Student: The target is a D-isomer specific 2-hydroxyacid dehydrogenase catalytic domain-containing protein from Actinomycetota: MAKPKVLIAEELSPATLDALGPEFEIINCDGANRSELLACLSSGVDAVLIRSATKMDSEAIAAAKGLKVIARAGVGLDNVDIPAATAAGVWLLMRQHQILSAQQNLPLHFF

The starting minibinder has 67 residues: SENTIDIDEEGGDVMLVQAMKVLVRVSGMSREEAKEKLKTGEVFKDAPLSKRVRKDIKRKLTIRLNQ

Folding the sequences together gives this model.
């Protein structure tokens, strides 16, 4: 069984990289470089880790055949085409606001 | 307490990566089964996470699957 592949499109701390462990194949790209991002997504990745500089729009999501998860190390998903990800069956994962949300006690969202 | 945060910004990113790894593993699961296991927290029971981190994941991450 092949290792799942994770595309790291933006810089992460050493501790965050260590959390991936040995069970994943890691692919790195500059997520702000559009052609590099699309090429890496097209190579077949199971997950992509982004921050704010990587745009996961409909074109990127379509290029990433078999993508299972988009994980943003940050708050919000304004750089992700949510309808496109939903249509492709892709999990969306991000940090929650901690401070001032009527929804801060809601642990998970299902739509 | 639930307001005690053991995780700074770096620790929050570590927690996000741990949740991502779990979600990749459940990708072959039916949508209905995945939703149920996420609601109960069962999806995280095999992950190498402390009890406190498991609680914090539910409170500090947003996870969406719309299909």
């Amino acid at each position: 069984m092949a290792k799942p592949k994770v595309l790291i499109a933006e810089e992460l701390s050493p501790a965050t990289l260590d959390a991936l462990g040995p069970e994943f194949e890691i692919i790195n790209c500059d997520g702000a470089n559009r052609s590099e991002l699309l090429a890496c997504l097209s190579s077949g990745v199971d997950a992509v880790l982004i921050r704010s500089a990587t745009k996961m729009d409909s074109e990127a999501i379509a290029a990433a055949k078999g993508l299972k998860v988009i994980a943003r190390a940050g708050v919000g998903l304004d750089n992700v085409d949510i309808p496109a990800a939903t249509a492709a069956g892709v999990w969306l994962l991000m940090r929650q606001h901690q401070i001032l949300s009527a929804q801060q006690n809601l642990p998970l969202h299902f739509f | 307490s639930e307001n005690t945060i053991d995780i700074d910004e770096e620790g929050g990113d570590v927690m996000l990566v741990q949740a991502m790894k779990v979600l990749v593993r459940v990708s072959g699961m039916s949508r209905e089964e995945a939703k149920e296991k996420l609601k109960t927290g069962e999806v995280f029971k095999d992950a190498p996470l402390s009890k406190r981190v498991r609680k914090d994941i539910k409170r500090k991450l947003t996870i969406r699957l719309n299909q």

Where do they meet?

Tutor: The binder's first helix lays Leu16, Val17, Met20 and Leu23 across a hydrophobic target surface that includes Leu49, Val69, Ala71, Trp91 and Leu93. Its C-terminal segment makes backbone hydrogen bonds along the target's Leu92 to Gln96. All structures and outcomes here are computed rather than measured, with each replacement judged by how a predicted interface scores.

Student: What does glutamate 10 to asparagine do?

Tutor: The modelled interaction is essentially unchanged. In a binder loop, Glu10 hydrogen-bonds to the target's Ser13 and touches Ala15, whereas asparagine only grazes Ser13 and Thr16. That bond seems dispensable, and the starting sequence remains the working design.

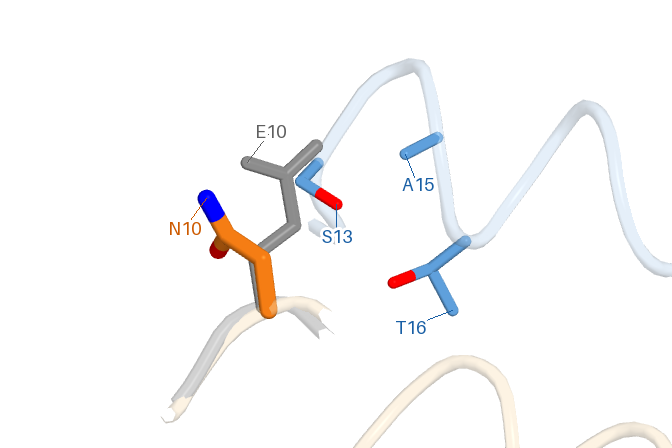
Glutamate 10 to asparagine, with the old side chain gray, the new one orange, and target Ser13, Ala15 and Thr16 blue. Here and below, any dashes link polar atoms that lie close in one sampled model; a bond that most other predictions lack is treated as absent in the text.

Student: And leucine 65 to methionine?

Tutor: It scores about the same, so leucine stays. Either hydrophobic side chain rests against the target's Trp91 from the binder's third helix.

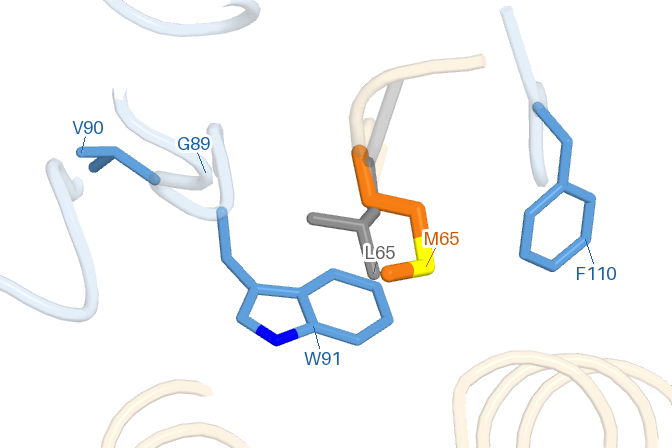
Leucine 65 to methionine, with target Val90, Trp91 and Phe110.

Student: What about lysine 39 to histidine with arginine 59 to glutamate?

Tutor: The score holds level, and neither is kept. Binder position 39 has no lasting target contact either way, and position 59 only skims the target's Gln96, which may be why reversing its charge is tolerated.

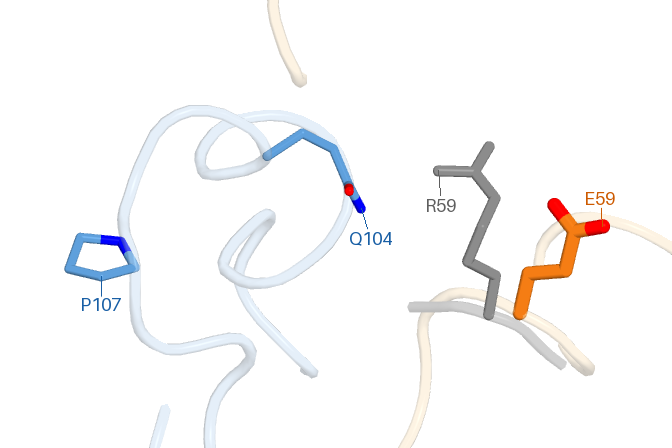
Arginine 59 to glutamate, with target Gln104 and Pro107.

Student: Serine 27 to arginine?

Tutor: The modelled interaction gets stronger, and Arg27 joins the working design. The first-helix serine touches the target's Lys68, and arginine puts a like charge beside it, which hardly explains a gain. However, the binder shifts, bringing its Arg31 and Lys35 against target Trp91 and its Lys39 against target Phe110, so the benefit may be indirect.

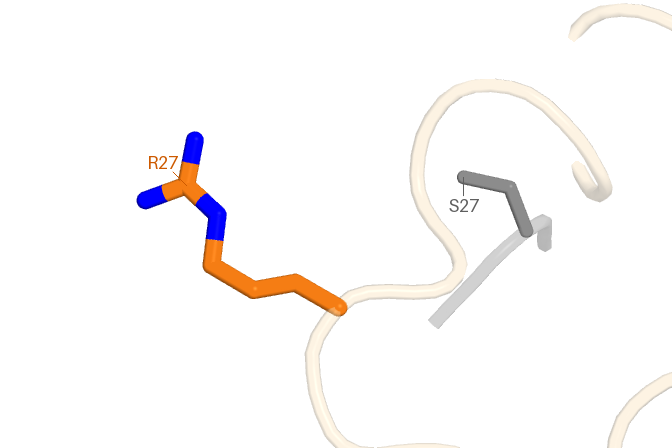
Serine 27 to arginine, with the old binder laid onto the new pose.

Student: How does valine 14 to isoleucine fare?

Tutor: There is no real difference, so valine stays. Both touch the target's Ala15 and Ala19, and the larger isoleucine also reaches Thr16 to no evident benefit.

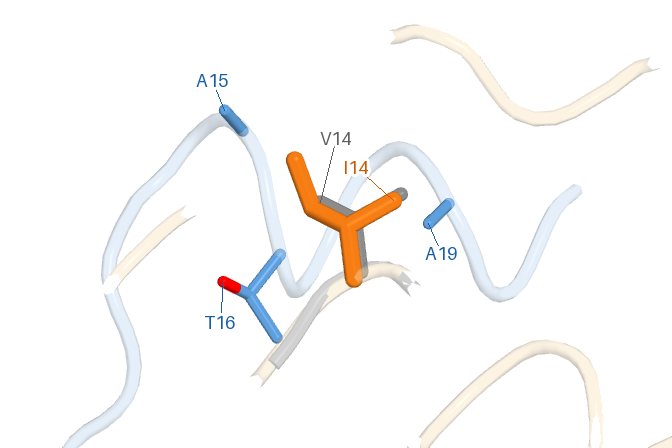
Valine 14 to isoleucine, with target Ala15, Thr16 and Ala19.

Student: And leucine 23 to alanine with leucine 61 to glutamine?

Tutor: This variant is far superior by the score and becomes the working design. Ala23 keeps leucine's contacts with target Val69 and Trp91 but gives up Leu93. Position 61 goes from brushing the region around target Gln96 to brushing Trp91. The binder resettles, and its Asn3 hydrogen-bonds to the backbone of target Val90 and Leu92. A smaller residue at 23 may let the helix seat differently, though this pair alone cannot assign credit.

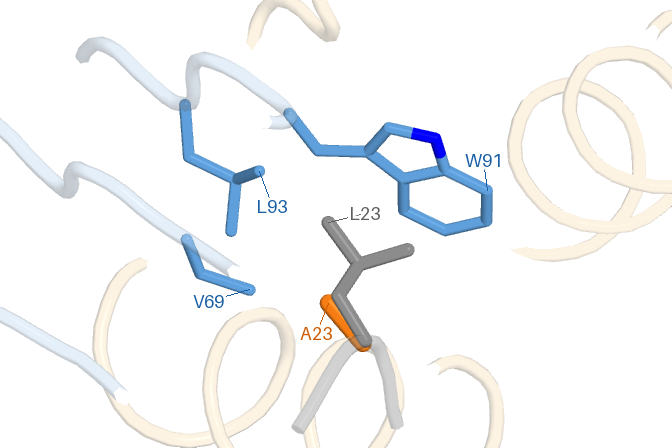
Leucine 23 to alanine, with target Val69, Trp91 and Leu93.

Student: What of aspartate 6 to glutamate with arginine 52 to serine?

Tutor: The modelled interaction gets much weaker, and both are dropped. Asp6, in a binder strand, lies against the target's Gln96, which binder Arg52 only just reaches. The variant cannot be placed reliably, so neither replacement can be singled out.

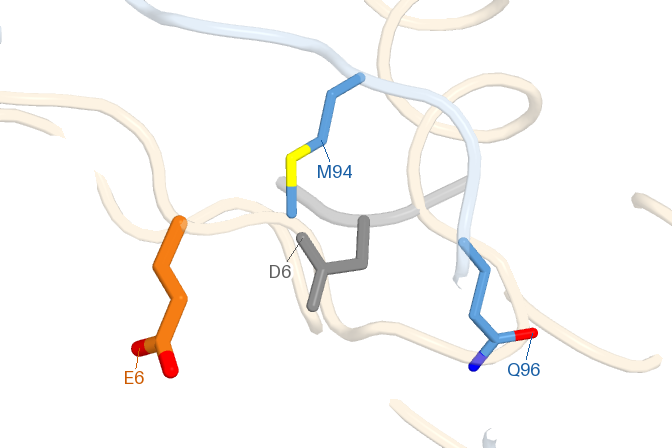
Aspartate 6 to glutamate, laid onto the earlier pose, with target Met94 and Gln96.

Student: Alanine 23 to leucine?

Tutor: By the score it is far inferior, so alanine stays. Leucine touches target Trp91 and Leu93 instead of Val69 and Trp91. The binder moves, and its Met20 loses target Ala71, its Val24 loses target Phe24, and its Arg27 loses a hydrogen bond to target Lys68. This isolates position 23 and suggests that bulk there displaces the helix.

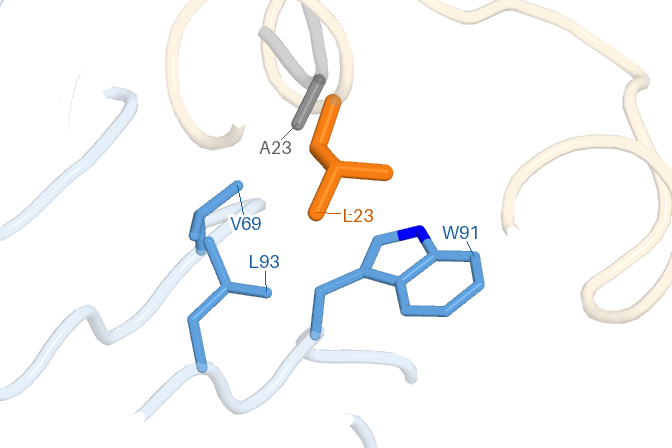
Alanine 23 to leucine, with target Val69, Trp91 and Leu93.

Student: What happens with lysine 21 to isoleucine?

Tutor: The modelled interaction weakens sharply. Lys21 lies along the target's Leu20 and Phe24 and hydrogen-bonds to the backbone of Ala19. Isoleucine finds no stable contact, and the binder sits differently. Lysine is retained, its advantage probably being reach combined with a hydrogen-bond donor.

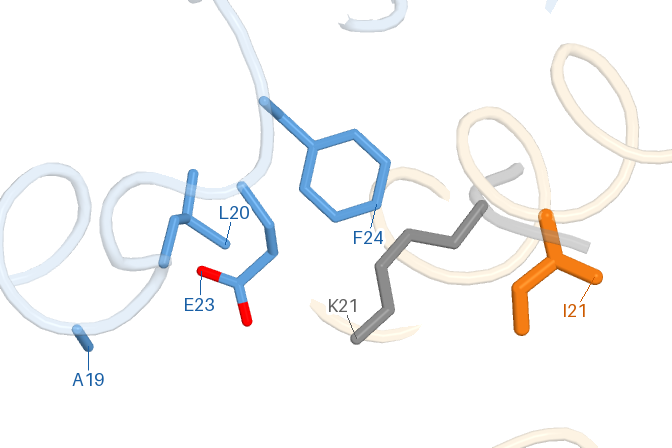
Lysine 21 to isoleucine, with target Ala19, Leu20, Glu23 and Phe24.

Student: And arginine 27 to glutamate with arginine 64 to lysine?

Tutor: The pair is far inferior by the score and is set aside. In the working design, Arg27 leans on target Lys68 and Trp91 and hydrogen-bonds to the backbones of Lys68 and Gly89, while binder Arg64 has no consistent partner. Glutamate cannot donate such bonds, a plausible cause, but the variant has two changes and no dependable placement.

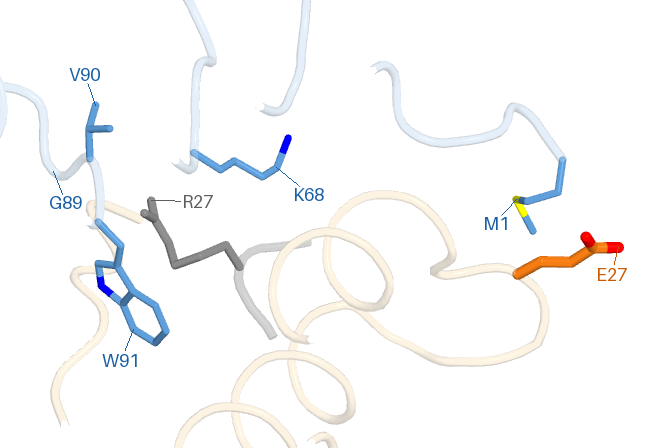
Arginine 27 to glutamate, laid onto the earlier pose, with target Lys68, Gly89 and Trp91.

Student: Glutamate 9 to glutamine?

Tutor: A much weaker modelled interaction results, so glutamate stays. This loop residue goes from grazing target Gln96 to resting on Arg95, while the binder shifts and its Asn3 loses its hydrogen bonds. A negative charge may suit the neighbourhood of that arginine, but the local contacts do not explain so large a loss.

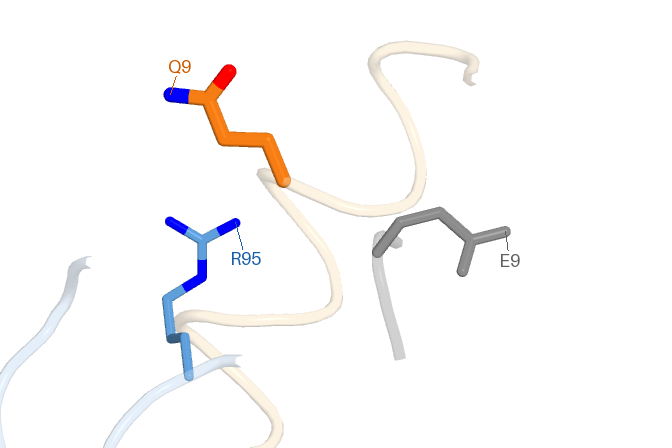
Glutamate 9 to glutamine, with the old binder laid onto the new pose beside target Arg95.

Student: How about arginine 27 to tyrosine?

Tutor: It scores far below the working design and is not kept. Tyrosine still touches target Lys68 and Trp91 and bonds to the Gly89 backbone, but the bond to Lys68 goes, as do those from binder Asn3 as the pose shifts. Arginine's several donors may bridge the two backbone sites better than one hydroxyl can.

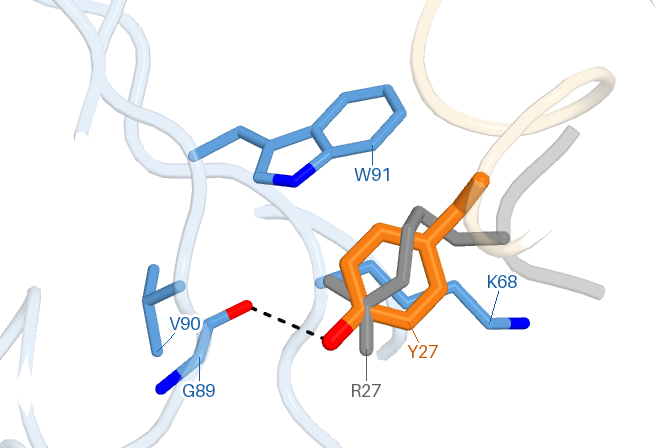
Arginine 27 to tyrosine, with target Lys68, Gly89 and Trp91.

Student: And threonine 4 to methionine?

Tutor: The modelled interaction becomes far weaker, so threonine remains. Thr4 sits against the target's Met94, whereas methionine makes no lasting contact. Threonine's branched side chain may also favor the strand it occupies.

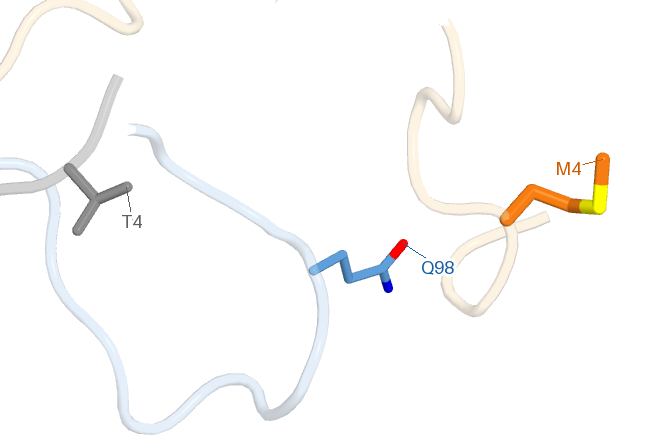
Threonine 4 to methionine, with the old binder laid onto the new pose beside target Gln98.

Student: What about valine 17 to serine with methionine 20 to valine?

Tutor: This variant is greatly inferior by the score and is discarded. Val17 touches target Thr16, Ala19, Leu20 and Leu49, and Met20 reaches target Val6, Phe24, Ala47, Leu49 and Ala71. With one made polar and the other shortened, no reliable pose emerges. Lost hydrophobic packing is the likely reason, though their shares are unknown.

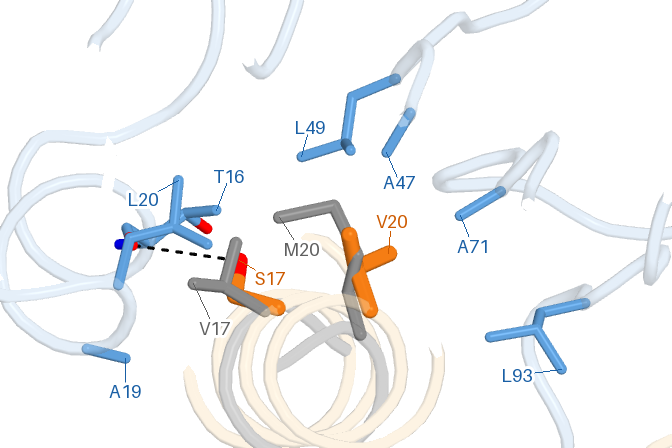
Valine 17 to serine and methionine 20 to valine, with target Leu20, Ala47, Leu49 and Ala71.

Student: Aspartate 8 to leucine?

Tutor: The modelled interaction gets much weaker, and aspartate stays. Asp8 only brushes the target's Gln96, yet the leucine variant has no trustworthy placement. The contacts do not explain this; perhaps aspartate helps shape the binder's loop.

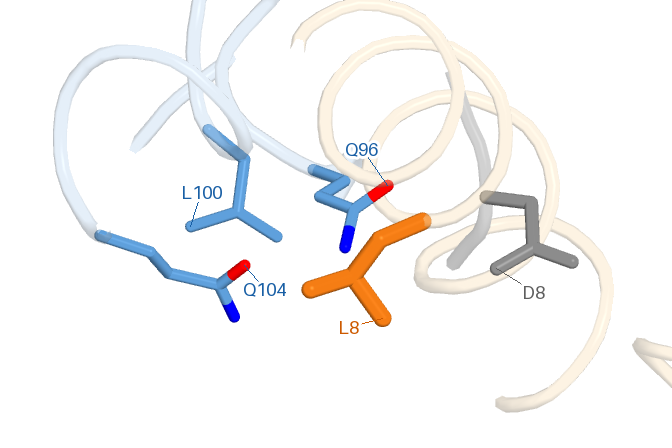
Aspartate 8 to leucine, laid onto the earlier pose, with target Gln96, Leu100 and Gln104.

Student: And glutamine 61 to leucine?

Tutor: It is superior by the score and is carried forward. Glutamine scarcely meets the target's Trp91, while leucine settles against it, plausibly because a hydrocarbon suits the aromatic ring. Binder Ala23 meanwhile loses its contacts with target Val69 and Trp91.

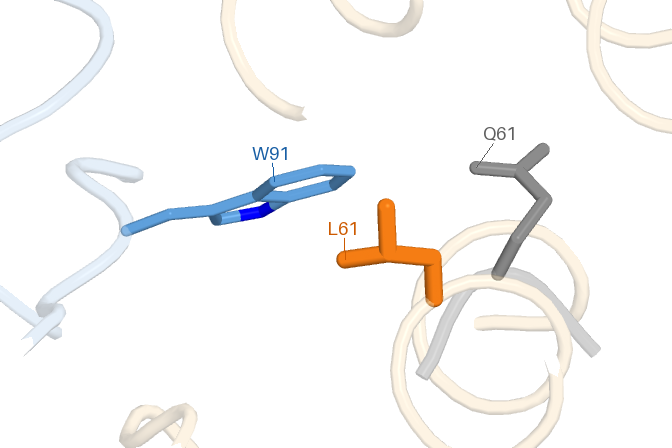
Glutamine 61 to leucine, with the old binder laid onto the new pose beside target Trp91.

Student: Which design is best overall?

Tutor: That variant, with this sequence: SENTIDIDEEGGDVMLVQAMKVAVRVRGMSREEAKEKLKTGEVFKDAPLSKRVRKDIKRKLTIRLNQ

It is far superior to the start by the score, with a confidently predicted interface. Since Leu61 is restored, it differs only by leucine 23 to alanine and serine 27 to arginine.

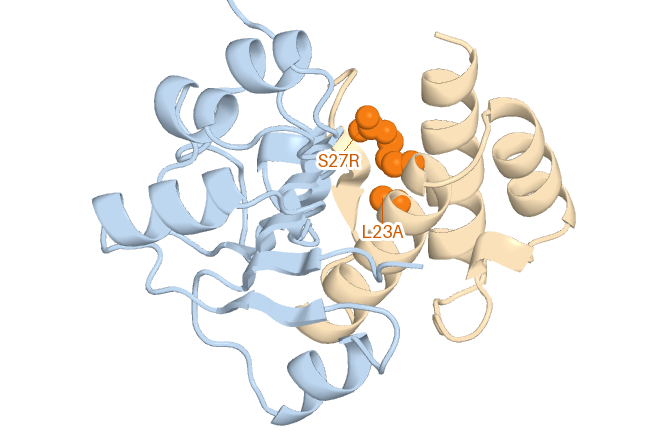
The whole final complex, target pale blue and binder pale orange, with side chains that differ from the start as orange spheres.

Student: So what does this target want from a binder?

Tutor: The predictions favor a helix with hydrophobic Leu16, Val17, Met20 and Val24 covering the target's nonpolar surface, and a small residue at 23 beside target Leu93. They favor long hydrogen-bond donors at the edges: Lys21 for the backbone of target Ala19, and Arg27 for those of target Lys68 and Gly89. Leucine at 61 suits target Trp91.

The final model also pairs binder Glu9 and Asp13 with target Arg95, Asp13 with target Arg51, and binder Arg25 with target Glu23, though positions 13, 16, 24 and 25 are never varied. The predictions argue against bulk at 23, against thinning 17 and 20 together, and against giving up the long donors at 21 and 27. They also favor preserving the binder's N-terminal strand and loop around Thr4, Asp8 and Glu9, where even residues with little target contact are costly to replace.